The target was an ATPase from Devosia.

Target sequence: MTSLSDRHSTFTVERILPGRPTHAWRFWADPALKQAWSGCHPDWTMLEEVHDFHTGGRDFSRMRDTEGAIHSMDMRYLDLLQPQRILYAYTMHLDATPLSASLVTIDLTPKSDATSMVYTEQLTMLAGDTAQRRAGTGDGFDRLVLEMERALAVLQ

Starting minibinder sequence: DEEIDRMDLEELMELARRALREAASKGFPFRKRGEFDERELYYAVTVIEDYAGDAGDPELTRLLRRIRKRFQRLFRER

A model of the two together, with the target as the first chain:
Amino acid sequence: MTSLSDRHSTFTVERILPGRPTHAWRFWADPALKQAWSGCHPDWTMLEEVHDFHTGGRDFSRMRDTEGAIHSMDMRYLDLLQPQRILYAYTMHLDATPLSASLVTIDLTPKSDATSMVYTEQLTMLAGDTAQRRAGTGDGFDRLVLEMERALAVLQ
Amino acid sequence: DEEIDRMDLEELMELARRALREAASKGFPFRKRGEFDERELYYAVTVIEDYAGDAGDPELTRLLRRIRKRFQRLFRER
């Protein structure tokens, strides 16, 4: 249970991404590359999906889980500074019930031939567990690192 | 230009292979042996597009971009 004093929090996830910021950017911007790392519910049914990666654009997904509940993520890109920064807000719902609202900043900074990524999420958690949210976010970026490594392996 | 927009997946894969061989002949780092599937070709095109752009080879960059975008459309349609 989230107390009123714990509703609001900020967390960060940091990773070194294998590839320059211009290349890393494609893993958000290109639908096929984004899908390669961000889809993590193979047993769920996608009911609706939108991917509109530009400032003012919308990412939206609505999925039914194996118990029949509807999970929704509704995201608005507030500012995209290619290839350095992605700024967006998003909400999550279970059926019609809001679970959270977040402001996210992703900073991509050159580090030799790689990218230093800093993901910062400032959120209001209405239901659920912030530690689980942070862990799931980290797992997603672990998949991103693996997909970027796979992409670079074709250079060998 | 219009020809790429009309290619099916197999035609596009063959064009991608030719473009990647051209990139390799220019010294871009691409050495995978054996047959690529469509996802591997897509990844390779994407990476080499970035490298060609950094090296200032605009014609190779434009070709690879066109191939990448056609892959994206075909993946969406299947």

All structures and binding outcomes described here are computational predictions, and none has been measured.

## Candidate 1: P29T+D50A

With P29T+D50A, the binder was predicted to underperform the starting design, which remained the current lead. Binder D50, on helix 2, had formed a salt bridge with target R26 and a hydrogen bond with target H23, while the binder's loop residue P29 only grazed target L155. The candidate could not be placed reliably. Losing the carboxylate was a plausible cause, although the proline change may have contributed.

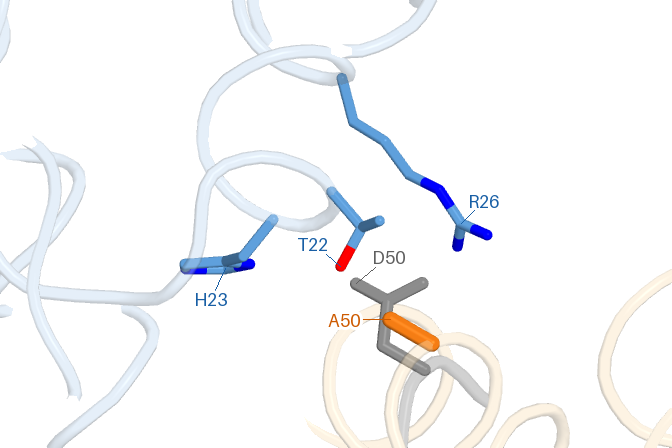
D50A beside target T22, H23 and R26, with the old side chain in gray, the new one in orange and target residues in blue. Only one of the repeated predictions is pictured each time, with dashes for its possible hydrogen bonds; the description keeps to bonds found in a majority of the models.

## Candidate 2: R31Q+E49R

The computed effect of R31Q+E49R on binding was favorable, and this became the current lead. In the binder's loop, R31 had only brushed the target's C-terminus, whereas Q31 packed against target V154 and formed a backbone-to-backbone hydrogen bond with it. E49R gave up a salt bridge to target R26.

The pose also shifted: binder Y43 left target R150 and gained target H23, F27 and L155, while binder D50 lost its hydrogen bond. A better anchored loop may have outweighed the losses, but neither substitution was tested alone.

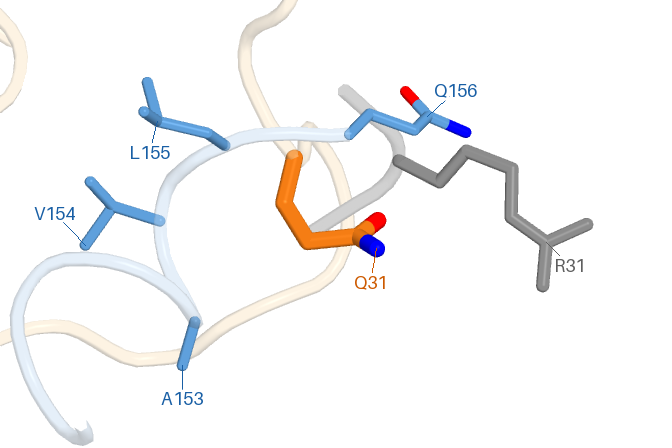
R31Q beside target A153, V154, L155 and Q156.

## Candidate 3: P29L+A44V

When it came to P29L+A44V, modelled binding got much worse than the current lead's. Binder A44, on helix 2, had rested against target V154, with binder P29 at the fringe of the target's last three residues. No dependable pose emerged. A branched valine may have crowded V154, or the loop may have needed proline's rigidity.

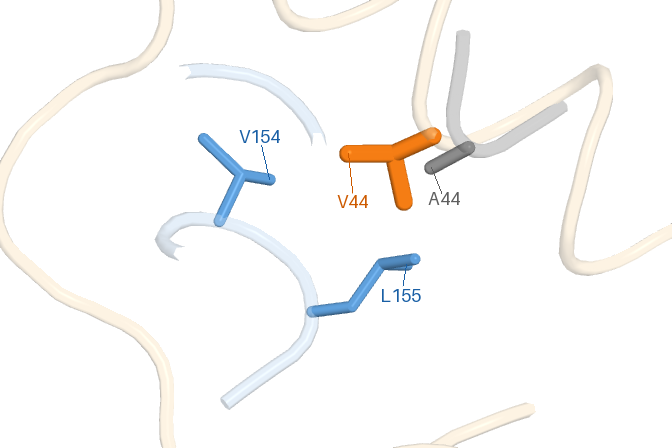
A44V near target V154 and L155.

## Candidate 4: R39D+T46N

Candidate R39D+T46N showed a large loss in predicted affinity. On the binder's helix 2, R39 had formed a salt bridge with target E147, despite lying near the positive target R150, and T46 had lightly touched target R26 and D30. The new binding mode was uncertain. Repulsion between aspartate and E147 was one possible explanation, inseparable from the effect of the asparagine.

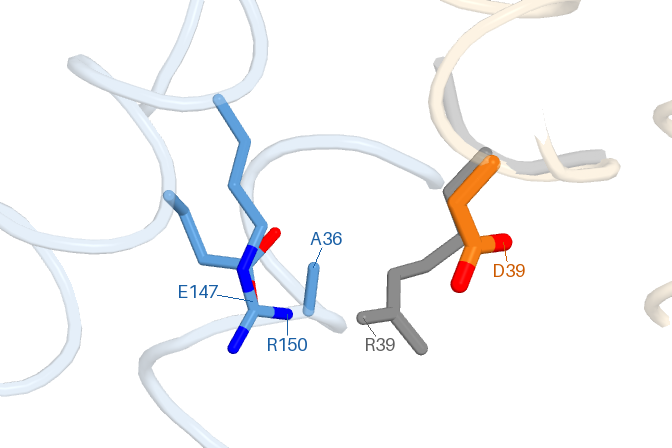
R39D, overlaid on the earlier design's pose, with target A36, E147 and R150.

## Candidate 5: R39K+E40D

The expected change in binding for R39K+E40D was a large decrease. In the current lead, binder R39 paired with target E147, and binder E40 lay against target R150 and V154. Both substitutions preserved charge, yet the complex could not be modelled with confidence, suggesting that side-chain reach or shape mattered at one or both positions.

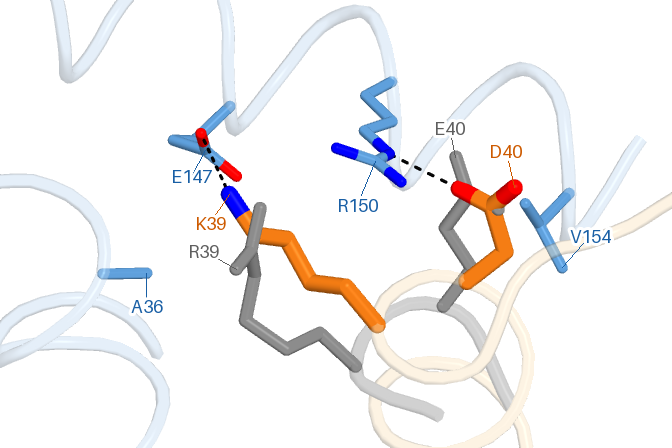
R39K+E40D with target A36, E147, R150 and V154.

## Candidate 6: A44E+D50Y

Relative to the current lead, A44E+D50Y was predicted to bind far worse. It put a larger, charged residue where binder A44 had met the nonpolar target V154, and removed the binder carboxylate that paired with target R26. Either could have explained why no reliable pose was found.

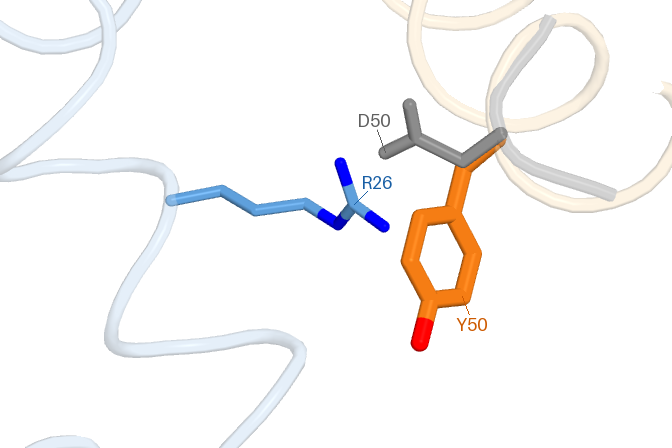
D50Y, overlaid on the earlier design's pose, with target R26.

## Candidate 7: Y43F+F75Q

With Y43F+F75Q, the binder was expected to underperform the current lead by a wide margin. Binder Y43 had hydrogen-bonded to target H23 and nestled among target F27, L33, A151, V154 and L155. Binder F75, on helix 3, had covered target A32. The candidate lacked both the tyrosine hydroxyl and the helix 3 ring, and its placement was too uncertain to suggest which mattered more.

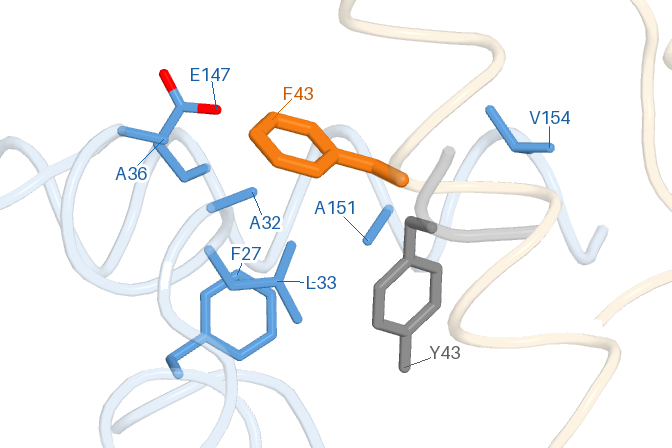
Y43F among target F27, A32, L33, A36, E147, A151 and V154.

## Candidate 8: F30L+Y43V

The modelled effect of F30L+Y43V was strongly unfavorable. The binder's loop residue F30 had only skimmed target V154 and Q156, whereas binder Y43 sat at the center of the interface. No trustworthy pose remained. Valine probably could not fill the tyrosine's space or replace its hydrogen bond, though the loop substitution may also have hurt.

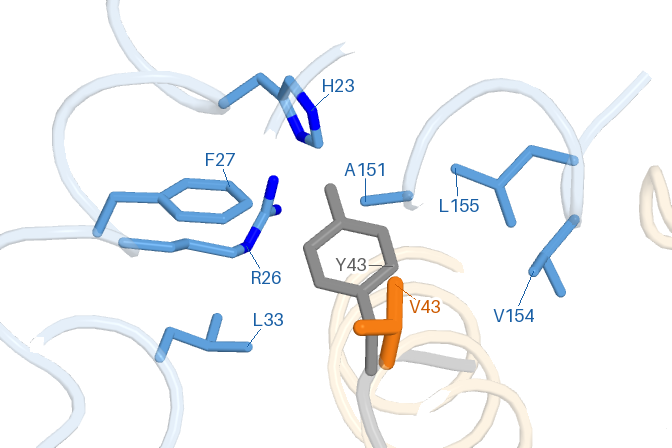
Y43V among target H23, R26, F27, L33, A151, V154 and L155.

## Candidate 9: Q31M+V47I

For Q31M+V47I, predicted binding got much worse. Binder Q31 had held the loop against target V154, and binder V47, on helix 2, had packed against target R26 and L155. Both replacements could in principle make nonpolar contacts, and without a credible pose the cause stayed unexplained.

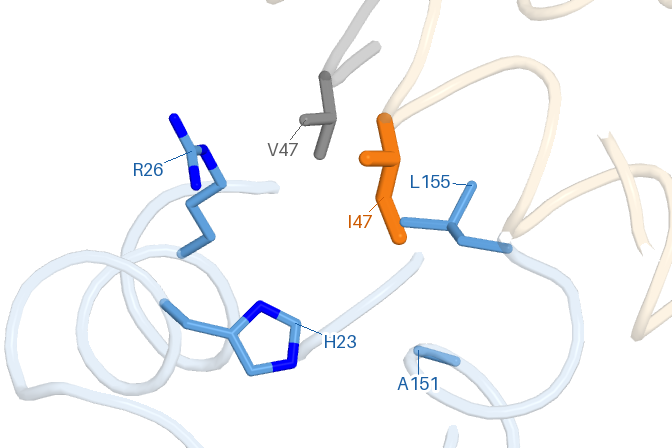
V47I near target H23, R26, A151 and L155.

## Candidate 10: V47L+G53R

Candidate V47L+G53R gave a large gain in computed affinity and became the current lead. Binder L47 kept valine's contacts with target R26 and L155 and also reached target H23. Binder R53, further along helix 2, found no lasting partner. Binder Y43 switched its hydrogen bond from target H23 to E147 and traded packing on target L155 for R150. Binder R39 gained a hydrogen bond to the backbone of target A32, while binder E40 left target V154.

Leucine branches farther from the backbone than valine or isoleucine and suits helices better, which may have improved the fit. Replacing glycine could also have steadied the helix, so the credit could not be divided.

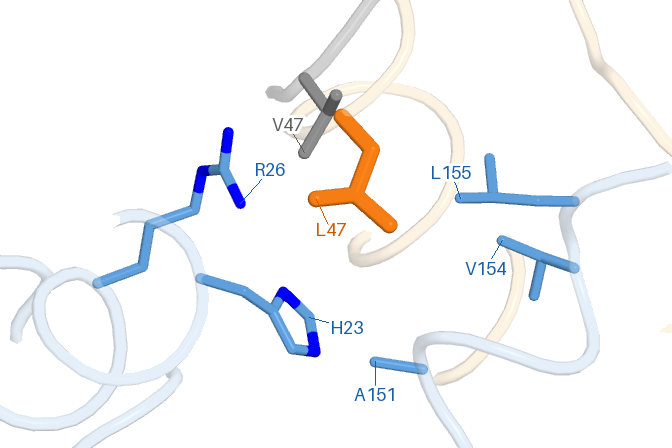
V47L with target H23, R26, A151, V154 and L155.

## Candidate 11: Y51E

The predicted change in binding for Y51E was an increase, and the substitution was carried forward. Binder Y51, on helix 2, had leaned on target L155, whereas E51 made no persistent target contact. The contacts did not explain the gain, but they suggested that this ring was dispensable.

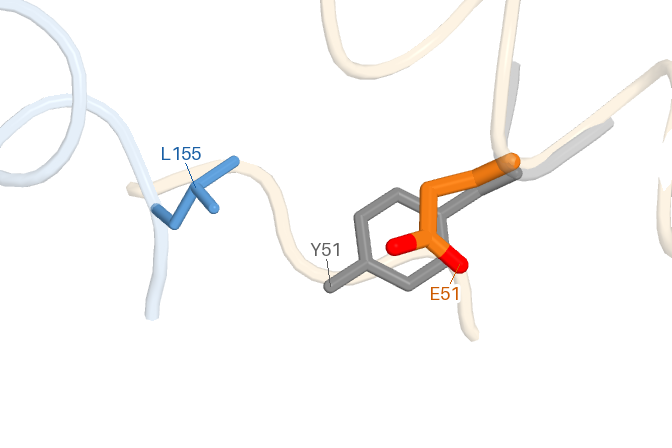
Y51E near target L155.

## Candidate 12: A44W+F75M

Compared with the current lead, A44W+F75M was expected to bind far worse. Binder A44 had sat against target V154 and binder F75 against target A32, and the candidate had no well-defined placement. Tryptophan, like valine and glutamate before it, may have been too large for position 44, although each came with a second substitution.

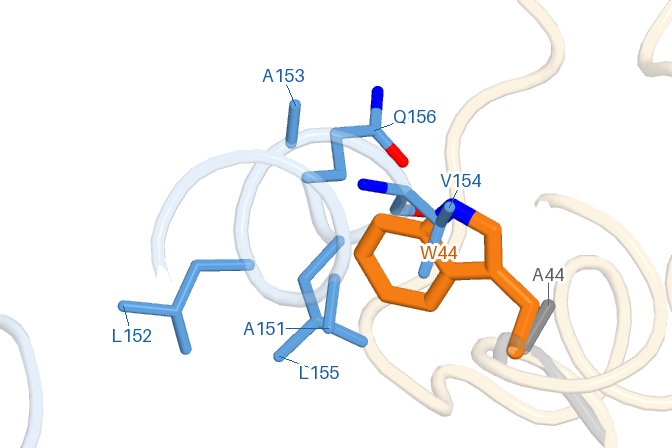
A44W, overlaid on the earlier design's pose, with target residues A151 through Q156.

## Candidate 13: Y43F

Assessed alone, Y43F was predicted to fall far short of the current lead. Binder F43 retained the packing against target L33, R150 and A151 but could not hydrogen-bond to target E147. Because only the hydroxyl had been removed, this was the clearest evidence that the position needed a polar partner for E147 as well as a ring.

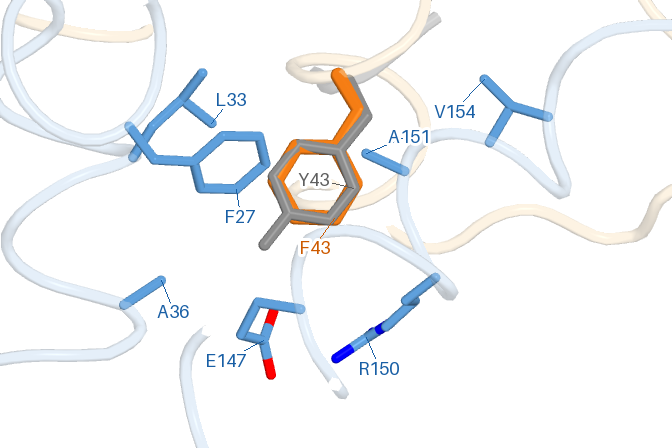
Y43F among target F27, L33, A36, E147, R150, A151 and V154.

## Candidate 14: D54E

The computed effect of D54E was essentially null, and the current lead was kept. Binder D54, on helix 2, had paired with target R20 in the starting design, but by now it had no stable target contact. The longer glutamate made none either, consistent with a position outside the interface.

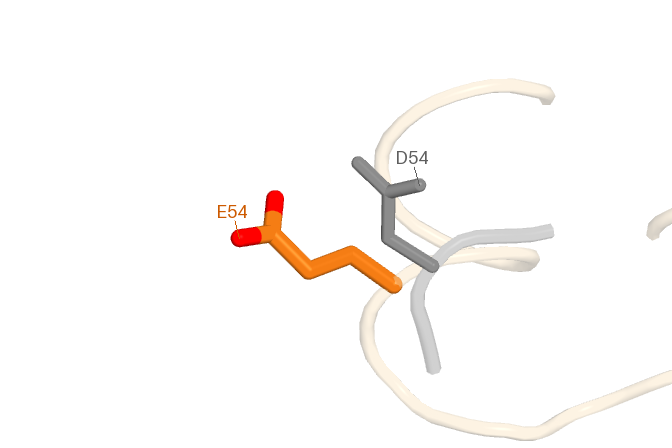
D54E, with no target residue close enough to be drawn.

## Candidate 15: E14A+T46V

With E14A+T46V, modelled binding got better, and this became the current lead. Binder position 14, on helix 1, had no regular target contact before or after. Binder V46 kept threonine's light touch on target R26 and D30 and also grazed target L33. A methyl in place of a hydroxyl may have suited that leucine, or alanine may have stabilized helix 1.

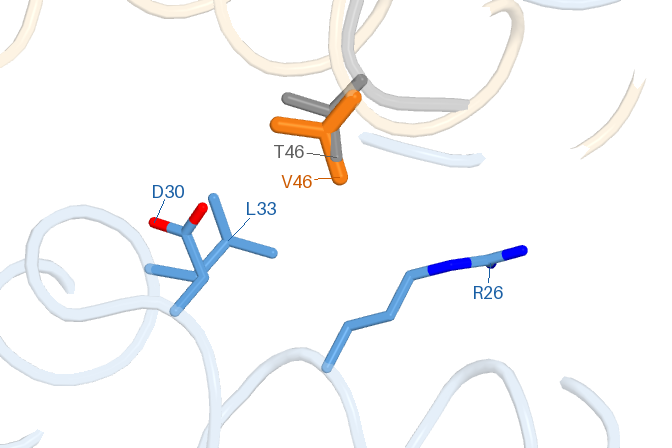
T46V beside target R26, D30 and L33.

## Candidate 16: Q31W+R39F

Candidate Q31W+R39F showed a large loss in expected affinity. Binder W31 only brushed target V154 and L155, and the loop lost both backbone hydrogen bonds: position 31 to target V154, and P29 to target Q156. Binder F39 packed against target A32 and A36 but gave up the salt bridge to target E147. Binder E40 moved from target R150 to V154, which binder A44 no longer touched. The new nonpolar contacts apparently could not make up for these losses.

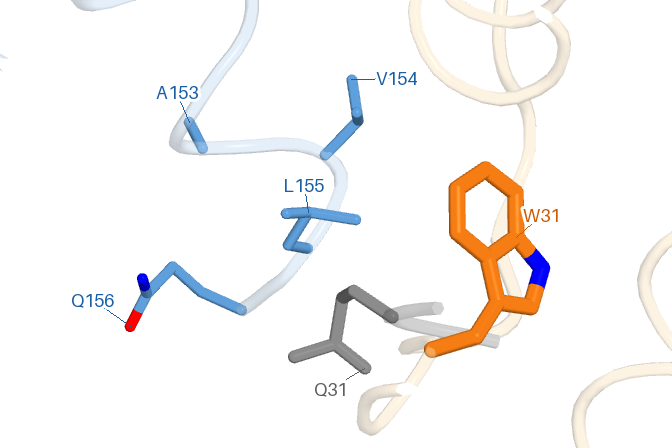
Q31W beside target A153, V154, L155 and Q156.

## Candidate 17: Y43H+L47F

The computed change in binding for Y43H+L47F was a steep decrease. Binder H43 still hydrogen-bonded to target E147 and gained target F27, but lost target R150. Binder F47 lost target H23, and binder P29 lost its backbone bond to target Q156, while binder E40 picked up target V154. A bond to E147 was evidently not enough, perhaps because the new rings fitted less well.

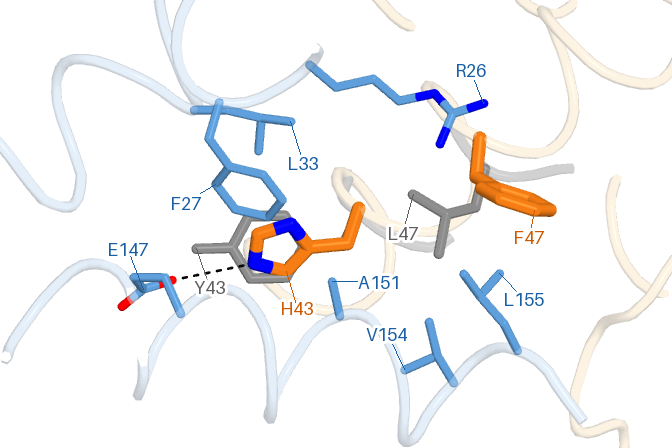
Y43H+L47F among target R26, F27, L33, E147, A151, V154 and L155.

## Candidate 18: F36Y+E40Q

Relative to the current lead, F36Y+E40Q was predicted to bind worse. The binder's loop position 36 packed against target V154 with either ring. Binder Q40 still lay against target R150 but, being neutral, lost the salt bridge, and binder Q31 stopped packing against V154. The missing charge seemed the simplest explanation, though the added hydroxyl may have disturbed the loop.

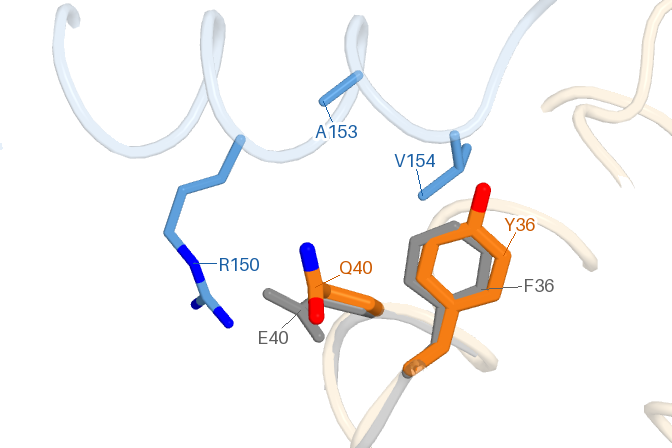
F36Y+E40Q with target R150, A153 and V154.

## Candidate 19: Q31V

With Q31V, the binder was expected to underperform the current lead severely. Binder V31 packed against target L155 and Q156 instead of V154, and both of the loop's backbone hydrogen bonds to the target disappeared. New packing of binder R39 on target E147 and binder I48 on target L155 did not compensate. Since arginine and tryptophan had also lacked the V154 bond, glutamine probably helped indirectly, by favoring a loop shape that let the backbones pair.

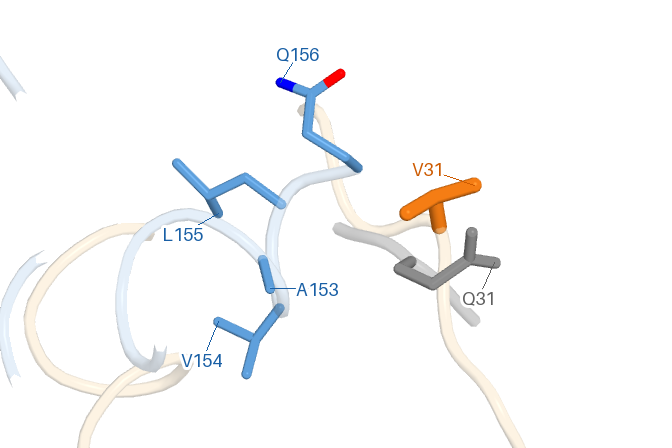
Q31V beside target A153, V154, L155 and Q156.

## What the predictions favored

The best design was candidate 15, carrying E14A+R31Q+T46V+V47L+E49R+Y51E+G53R. It was predicted to bind far better than the starting design, with a confidently modelled interface.

Final sequence: DEEIDRMDLEELMALARRALREAASKGFPFQKRGEFDERELYYAVVLIRDEARDAGDPELTRLLRRIRKRFQRLFRER

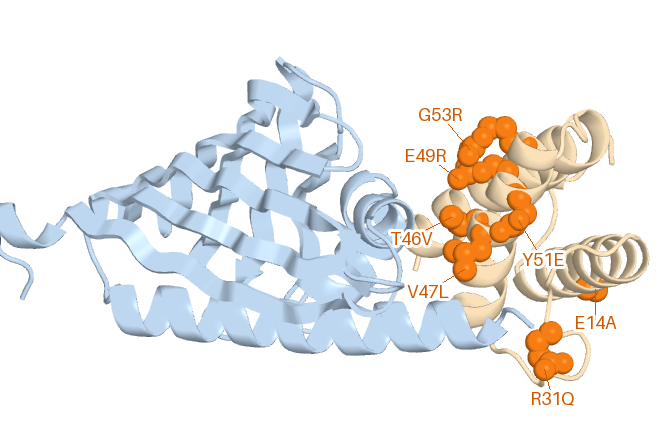
The final complex, with the target in pale blue, the binder in pale orange and side chains that differ from the start as orange spheres.

The predictions favored a binder loop that paired with the target's C-terminal backbone, P29 with target Q156 and Q31 with target V154, while binder F36 and a small A44 packed against that valine. On helix 2 they favored tyrosine at 43, combining a ring against target L33, R150 and A151 with a hydroxyl for target E147, and leucine at 47 against target H23, R26 and L155. The aromatic binder residues Y42 and F75 covered target A32, with Y42 also hydrogen-bonding to target D30.

Complementary charges surrounded this core: binder D37 and E40 with target R150, binder R39 with target E147, binder D50 with target R26, and binder R68 with target D30. Binder D37, Y42 and R68 were never varied, so their value rested on modelled contacts alone.

The clearest things to avoid, each shown by a single substitution, were removing the hydroxyl of binder Y43 and placing valine at binder position 31. Paired substitutions also argued, less directly, against enlarging binder A44, disturbing P29, or shortening or neutralizing the binder's salt-bridging side chains. Added hydrophobic contact was not favored when it came at the cost of the loop's backbone bonds.